A glutamate sat on a loop at one side of this site, with several binder residues gathered around it. It belonged to our target, a bacterial adenine phosphoribosyltransferase, and the binder was a helical miniprotein of 67 residues.

The target sequence was: MFEETLKFYQNFPKEGINFVDIMPFMQDKEVFTKLIGEIGRHVTAPTVAAPEARAFLFCAPLLTSDSGVTNVVPFRKKGKLPHSGDDLQSIEIMKEYGPDNLYFRKSDIAAGKAEDGIFKIAIIDDVLATGGTAEGIAKALDALTIDVDGKEYGVKVTEFIFLAELDGLYGRNRLEKIAPVHSIAHIR

The starting design was: MTLTKEELKQIFQGMWYDQGDKGIEVFEEIKKKLGFEDEVLVDDALEYLKKNDPIFYEDLKFIMKNR

The predicted pose of the binder on its target:
């Protein structure tokens, strides 16, 4: 069902790419409702984190779902998040042509619920390829401490959730060393 | 061990999601430098990548280990 909803565009945005289009999920109310329900069944953390941009479309609806999700933390490119002091954090994702950075705010995590001194976070993204980007995000979050009113909190990634998984790249095998991986659709 | 040209191309097409357009460029570089038509020795591709593109080297090595 979900695999059949995906649409593919050859040679977009450049020759040699097979682009996975996820917009059909947003074009049928019943399909979208089922999608959000399926994501909500896998998510165990009260906070979800997602890099821009397509993943945002699936995170916000979780706030109104039957899931326990109460908080969404966006990860964005440089210059997109308002902040003051030392609130803004950066993550370097190492690429062949130098690092690519994602940014998030500690205050967005701290707005969520903690349990036993730990802010638990699920990572949601649209496509799982090699897993390198999600791995980089998870390692940075797992190493993070956040001071709230003089008390130090840890952060723990509890699961990864992806709309579409490229099975032939085995990104799942990389990420499962950190936390369970759930994918809605598989591209074989 | 070998990969077909199409198999290698598909791996680098998938890497586009993590590395952007660089993955396409690296696939074309391997094809040009190694001069293969239909198949490539994985060890030759890995040797090239280890010297020239270490992040792609680690990714291809990981993929081949898990195939």
């Amino acid at each position: 069902m979900f695999e059949e909803t995906l649409k593919f565009y050859q040679n977009f945005p450049k020759e040699g790419i097979n682009f996975v289009d996820i917009m059909p999920f947003m074009q049928d109310k019943e399909v979208f409702t089922k999608l959000i329900g399926e994501i909500g069944r896998h998510v165990t953390a009260p906070t979800v984190a997602a890099p821009e941009a397509r993943a945002f479309l699936f995170c916000a609806p979780l706030l109104t779902s039957d899931s326990g999700v109460t908080n969404v933390v966006p990860f964005r490119k440089k210059g997109k998040l308002p902040h003051s002091g030392d609130d803004l954090q950066s993550i370097e994702i190492m690429k062949e042509y130098g690092p690519d950075n994602l940014y998030f705010r500690k205050s967005d995590i701290a707005a969520g619920k903690a349990e036993d001194g730990i802010f638990k976070i699920a990572i949601i993204d649209d496509v799982l390829a090699t897993g390198g980007t999600a791995e980089g995000i998870a390692k940075a979050l797992d190493a993070l401490t956040i001071d709230v009113d003089g008390k130090e909190y840890g952060v723990k990634v509890t699961e990864f959730i992806f709309l579409a998984e490229l099975d032939g790249l085995y990104g799942r095998n990389r990420l499962e060393k950190i936390a369970p991986v759930h994918s809605i659709a598989h591209i074989r | 061990m070998t990969l077909t040209k199409e198999e290698l191309k598909q791996i680098f097409q998938g890497m586009w999601y993590d590395q952007g357009d660089k993955g396409i460029e690296v696939f074309e570089e391997i094809k040009k430098k190694l001069g293969f038509e239909d198949e490539v020795l994985v060890d030759d591709a890995l040797e090239y990548l280890k010297k020239n593109d270490p992040i792609f080297y680690e990714d291809l090595k990981f993929i081949m280990k898990n195939r």

Every interface here was predicted, and every change in binding was judged by a computational model rather than measured.

That glutamate was Glu96. The binder's fourth helix ran from it toward the target's Tyr170, while the first helix reached the target's Val20 and Thr130.

We began with Q19M+P54V. The binder's Gln19, on the first helix, rested against the target's Lys95 and hydrogen-bonded to the backbone of Glu96, which Pro54 on the fourth helix only grazed. By the model, the result was far less likely to bind, and the starting design stayed. No reliable pose emerged, so there were no new contacts to show which replacement was responsible.

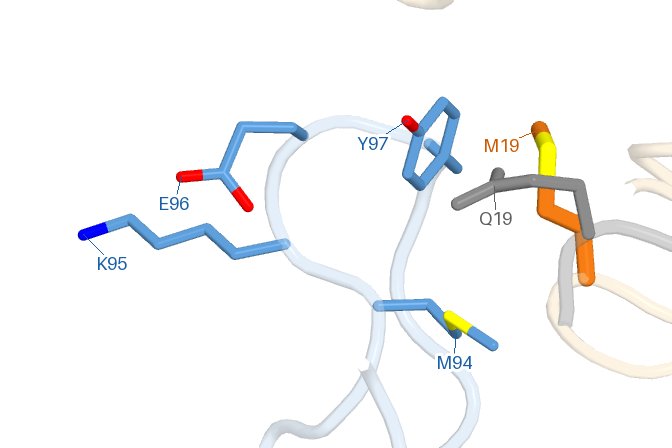
Q19M is shown near target Met94 through Tyr97, with the old side chain gray, the new one orange and the target's residues blue. These views use one predicted model apiece and draw its polar contacts as dashes; the text follows the consensus of the predictions, so the two can differ.

The next step was G14L+Y17F, both on the first helix. Gly14 lay just within reach of the target's Ala129, Leu166 and Leu169. Tyr17 hydrogen-bonded to the target backbone at Asn18 and Val20, and nestled against Val20, Val127 and Leu166. The model found this pair much less likely to bind, and it was dropped. The binder could not be placed with confidence. Leucine may have crowded a tight spot, and phenylalanine lacks tyrosine's hydroxyl, but the effects could not be separated.

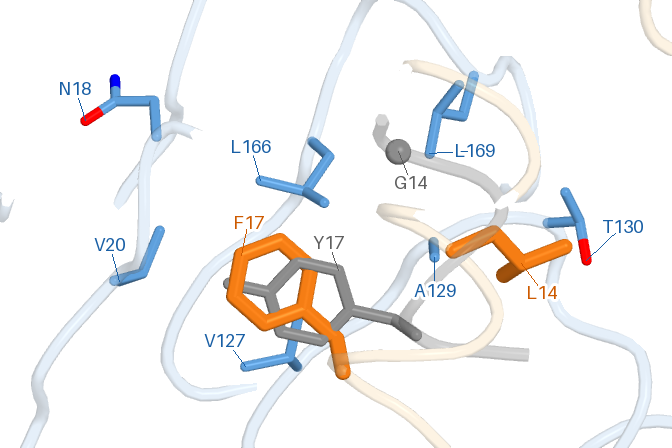
G14L+Y17F is shown among target Asn18, Val20, Val127, Ala129, Leu166 and Leu169.

Then came D53Y, in a binder loop where the aspartate held its negative charge close to the target's Glu96. This design was more likely to bind, by the model, and became the best design so far. Tyr53 lay against Glu96, while the binder's Lys22 lost contact with it. The likely gain was the exchange of a repulsion for a neutral packing surface.

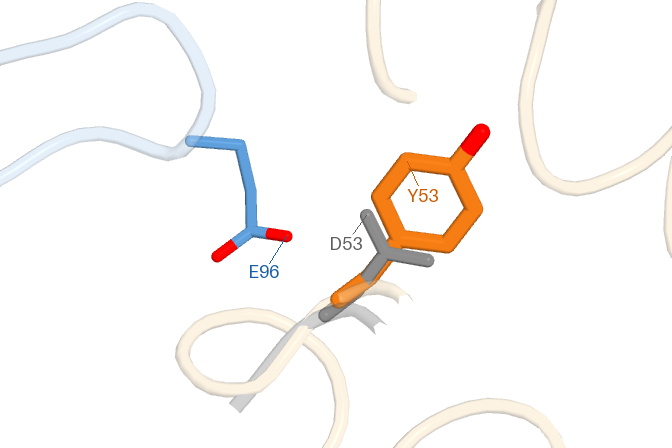
D53Y is shown beside target Glu96.

On that background, Y53K+F56K put lysines in place of the new tyrosine and the fourth helix's Phe56, both of which leaned on the target's Glu96. Binding became less likely in the model, so the rings stayed. Both lysines touched Glu96, and the backbone of Lys56 hydrogen-bonded to it, but neither formed a salt bridge. Perhaps the charges paid a price for shedding water without finding a partner.

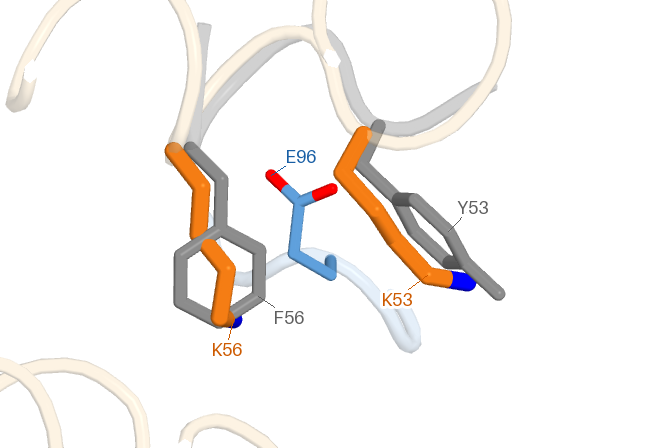
Y53K+F56K is shown with target Glu96.

Q19F replaced the binder glutamine that met the target's Lys95 and the backbone of Glu96. The model rated it less likely to bind than the best design so far. Phe19 touched Glu96, but the hydrogen bond and the Lys95 contact were gone, suggesting that a ring was a poor substitute for an amide here.

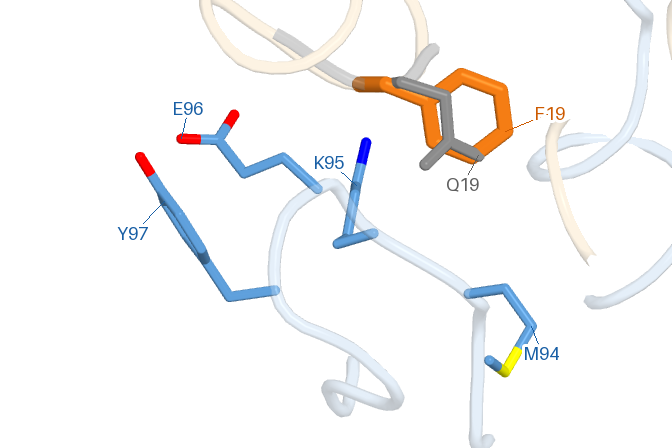
Q19F is shown against target Met94, Lys95, Glu96 and Tyr97.

With F62N, we moved to a fourth-helix ring that lay across the target's Tyr170, Asn173 and Arg174. The variant was about as likely to bind, by the model, and was not carried forward. Asn62 hydrogen-bonded to the backbone of Tyr170, which may have made up for the lost packing.

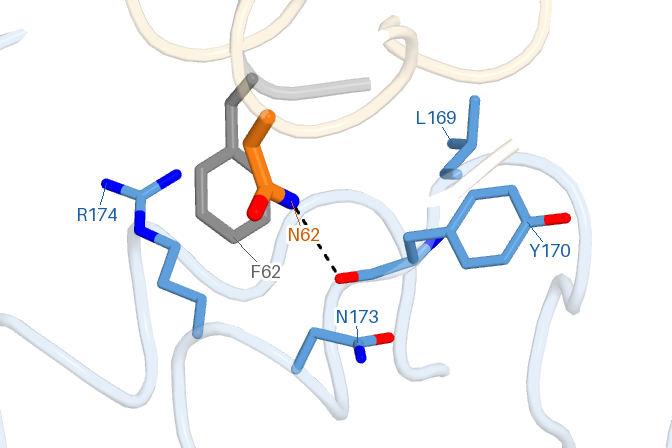
F62N is shown near target Leu169, Tyr170, Asn173 and Arg174.

The following step was E25D+I63M. Glu25, on the second helix, brushed the target's Lys14, and Ile63, on the fourth, by now touched both Leu169 and Tyr170. The pair came out of the model less likely to bind and was set aside. Asp25 had no lasting contact, and Met63 kept only Leu169. The binder's Lys22 reached the target's Tyr97, but its Asp21 lost a salt bridge to Lys14. Either replacement could have been the costly one.

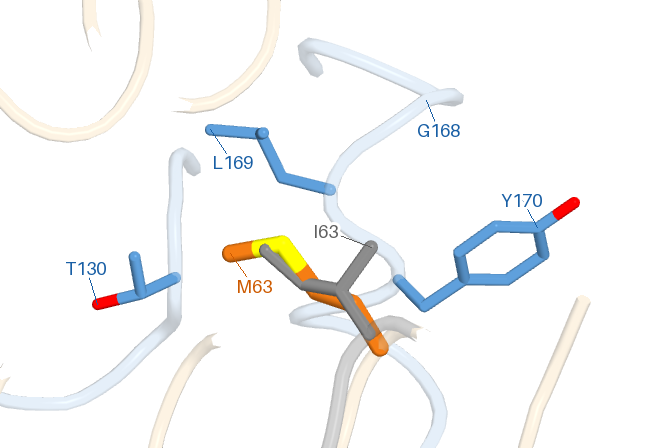
I63M is shown with target Thr130, Gly168, Leu169 and Tyr170.

Y17A cut back the binder tyrosine that linked the target's backbone at Asn18 and Val20 to the hydrophobic Val127 and Leu166. This left the design less likely to bind, by the model. Alanine only skimmed the target's Val127 and Ala129, so the loss probably reflected the missing ring and hydrogen bonds. Tyr17 stayed.

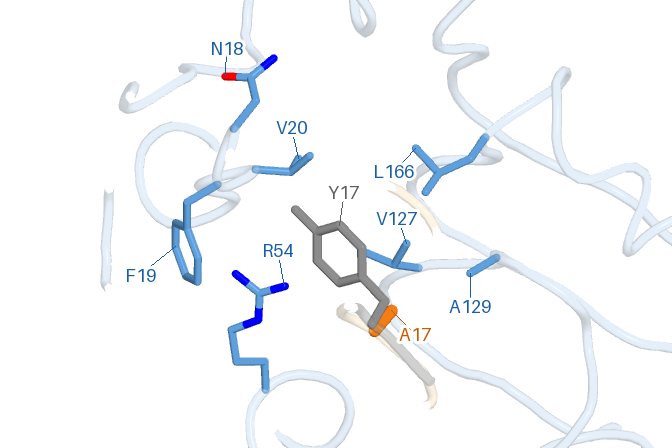
Y17A is shown among target Asn18, Val20, Val127, Ala129 and Leu166.

Y17F+F56A removed just the hydroxyl from that tyrosine, along with the binder ring resting on the target's Glu96. The model judged binding less likely, and neither replacement was kept. Phe17 sat against the target's Val127, Ala129 and Leu166 without hydrogen bonds, while Ala56 held Glu96 only through its own backbone. Lost polar anchoring and lost packing could both have contributed.

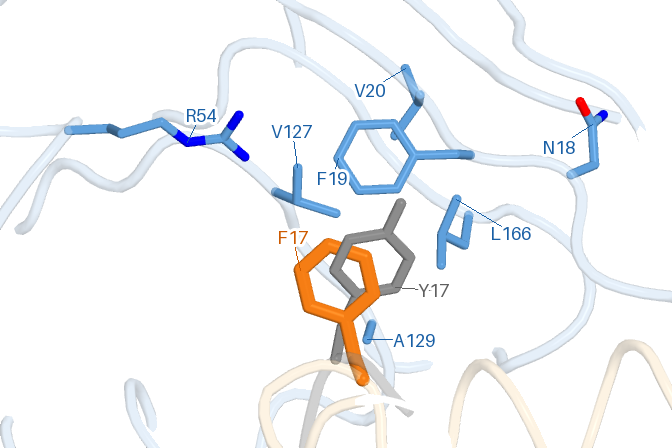
Y17F is shown with target Asn18, Val20, Val127, Ala129 and Leu166.

Next was G23A+F56M. Gly23, on the second helix, had no regular contact with the target, and Phe56 lay against Glu96. By the model, this design was far more likely to bind, and it became the best design so far. Met56 both packed against Glu96 and hydrogen-bonded to it through its own backbone. Ala23 stayed clear of the target, though neighbouring Ile24 took over from Gln13 in packing against the target's Gly16. Alanine may have steadied the helix, and flexible, uncharged methionine may have fitted the loop better, but neither was tested alone.

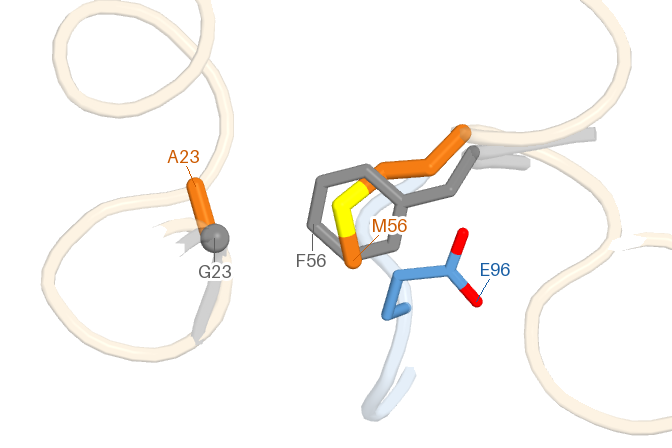
G23A+F56M is shown with target Glu96.

N52Q lengthened a third-helix residue at the very edge of contact with the target's Glu96. The modelled likelihood of binding hardly moved, and Asn52 remained. Glutamine made the same glancing contact, as might be expected of a similar amide at the rim.

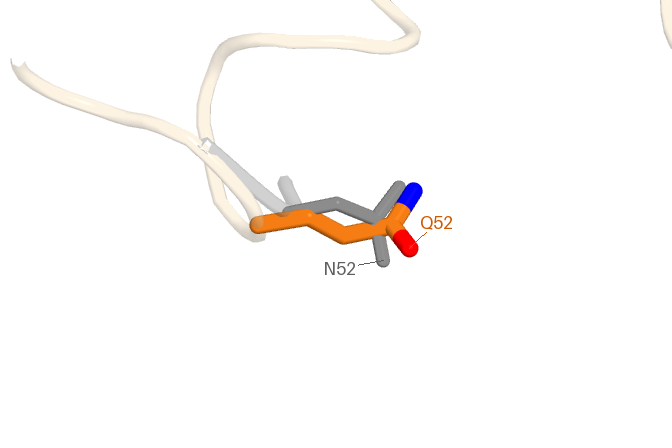
N52Q is shown with no target residue near enough to draw.

M56K+F62E put charges in place of the methionine on the target's Glu96 and the ring across Tyr170, Asn173 and Arg174. Binding was far less likely, according to the model, and the pair was discarded. Lys56 did form a salt bridge with Glu96, but the binder's Gln19 lost its hold on that loop, and Glu62 scarcely reached Asn173. Apparently the charge pair could not repay the contacts given up.

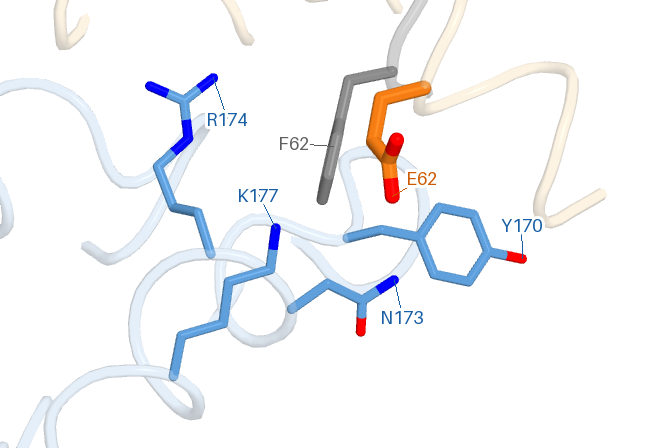
F62E is shown near target Tyr170, Asn173, Arg174 and Lys177.

Y17I placed a branched hydrophobic side chain where the binder's tyrosine had bonded to the target's Asn18 and Val20. The model made this design much less likely to bind than the best design so far. Ile17 touched the target's Val127 and Ala129, but lost Val20, Leu166 and the hydrogen bonds. Hydrophobicity alone seemed insufficient without tyrosine's reach and polar tip.

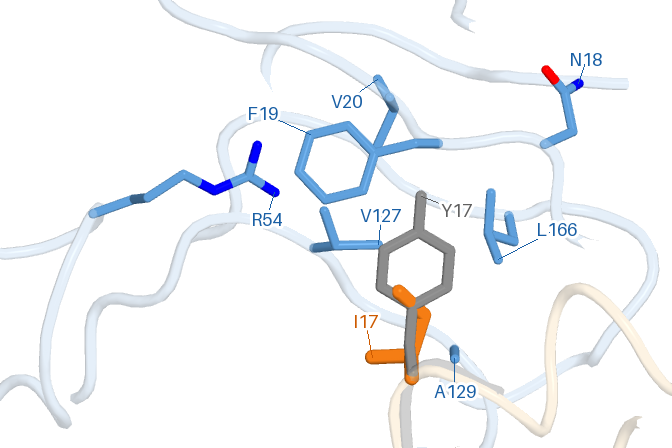
Y17I is shown among target Asn18, Val20, Val127, Ala129 and Leu166.

In D18G+I63F, the first-helix aspartate had pressed against the target's Thr130, hydrogen-bonding to its side chain and backbone, while Ile63 had touched Leu169 and Tyr170. This step was far less likely to yield binding, by the model, and was not kept. Gly18 retained only its backbone bond to the target's Lys95, whereas Phe63 kept isoleucine's partners. That pointed toward the loss of Thr130, although contacts also shifted along the first helix and the larger ring could have played a part.

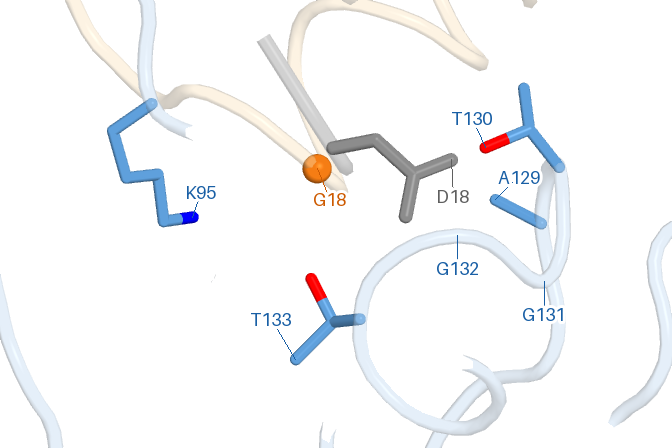
D18G is shown with target Lys95 and Ala129 through Thr133.

I55Q+R67G changed a fourth-helix isoleucine that lay along the target's Met94, Lys95 and Glu96, and the terminal arginine that rested on Tyr170. The model's verdict was that binding was far less likely. Gln55 held on to Glu96 but lost Met94 and Lys95, and Gly67 hardly met Tyr170. Reduced packing at either end of the helix could have been the cause.

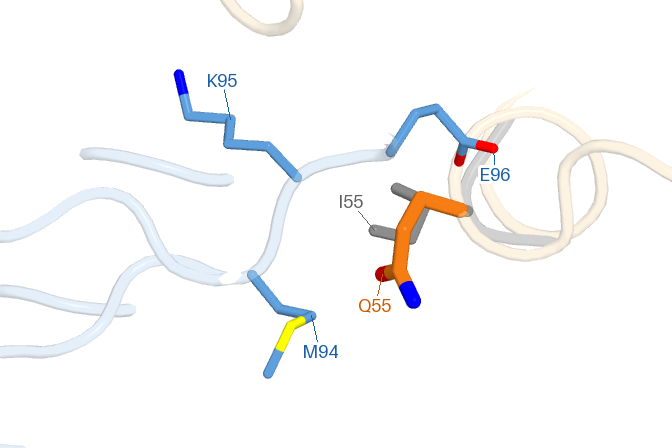
I55Q is shown beside target Met94, Lys95 and Glu96.

The best design overall therefore carried G23A+D53Y+F56M. By the model, it was far more likely to bind than the start, and its interface was predicted with confidence.

Its sequence was: MTLTKEELKQIFQGMWYDQGDKAIEVFEEIKKKLGFEDEVLVDDALEYLKKNYPIMYEDLKFIMKNR

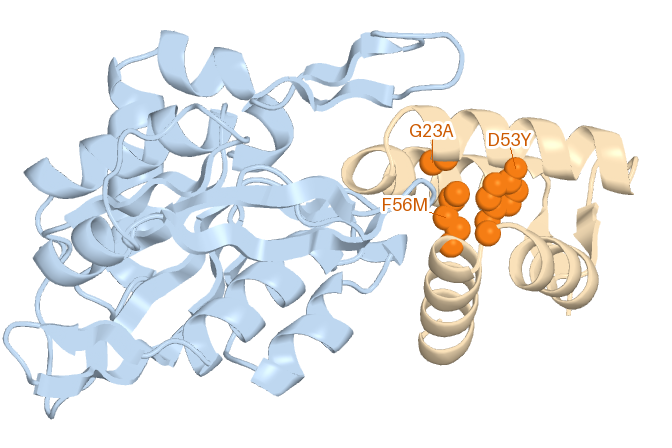
The whole final complex is shown with the target pale blue, the binder pale orange and the side chains changed from the start as orange spheres.

So what did this target want? On the binder's first helix, the predictions favored Tyr17, with a ring for the hydrophobic patch and a hydroxyl for the target's backbone, and Gln19, with an amide for the backbone of Glu96. They also appeared to favor Asp18 as a polar partner for the target's Thr130.

Around the target's Glu96, they favored uncharged packing: tyrosine at binder position 53 and, on the evidence of paired replacements, isoleucine at 55 and methionine at 56, the latter accompanied by alanine at 23. Near the target's Tyr170, binder position 62 accepted a ring or a hydrogen-bonding amide, and isoleucine remained the choice at 63. The predictions argued against placing a negative charge at 53, assuming that lysines would help beside a glutamate, or giving up the first helix's hydrogen bonds for hydrophobic contact alone.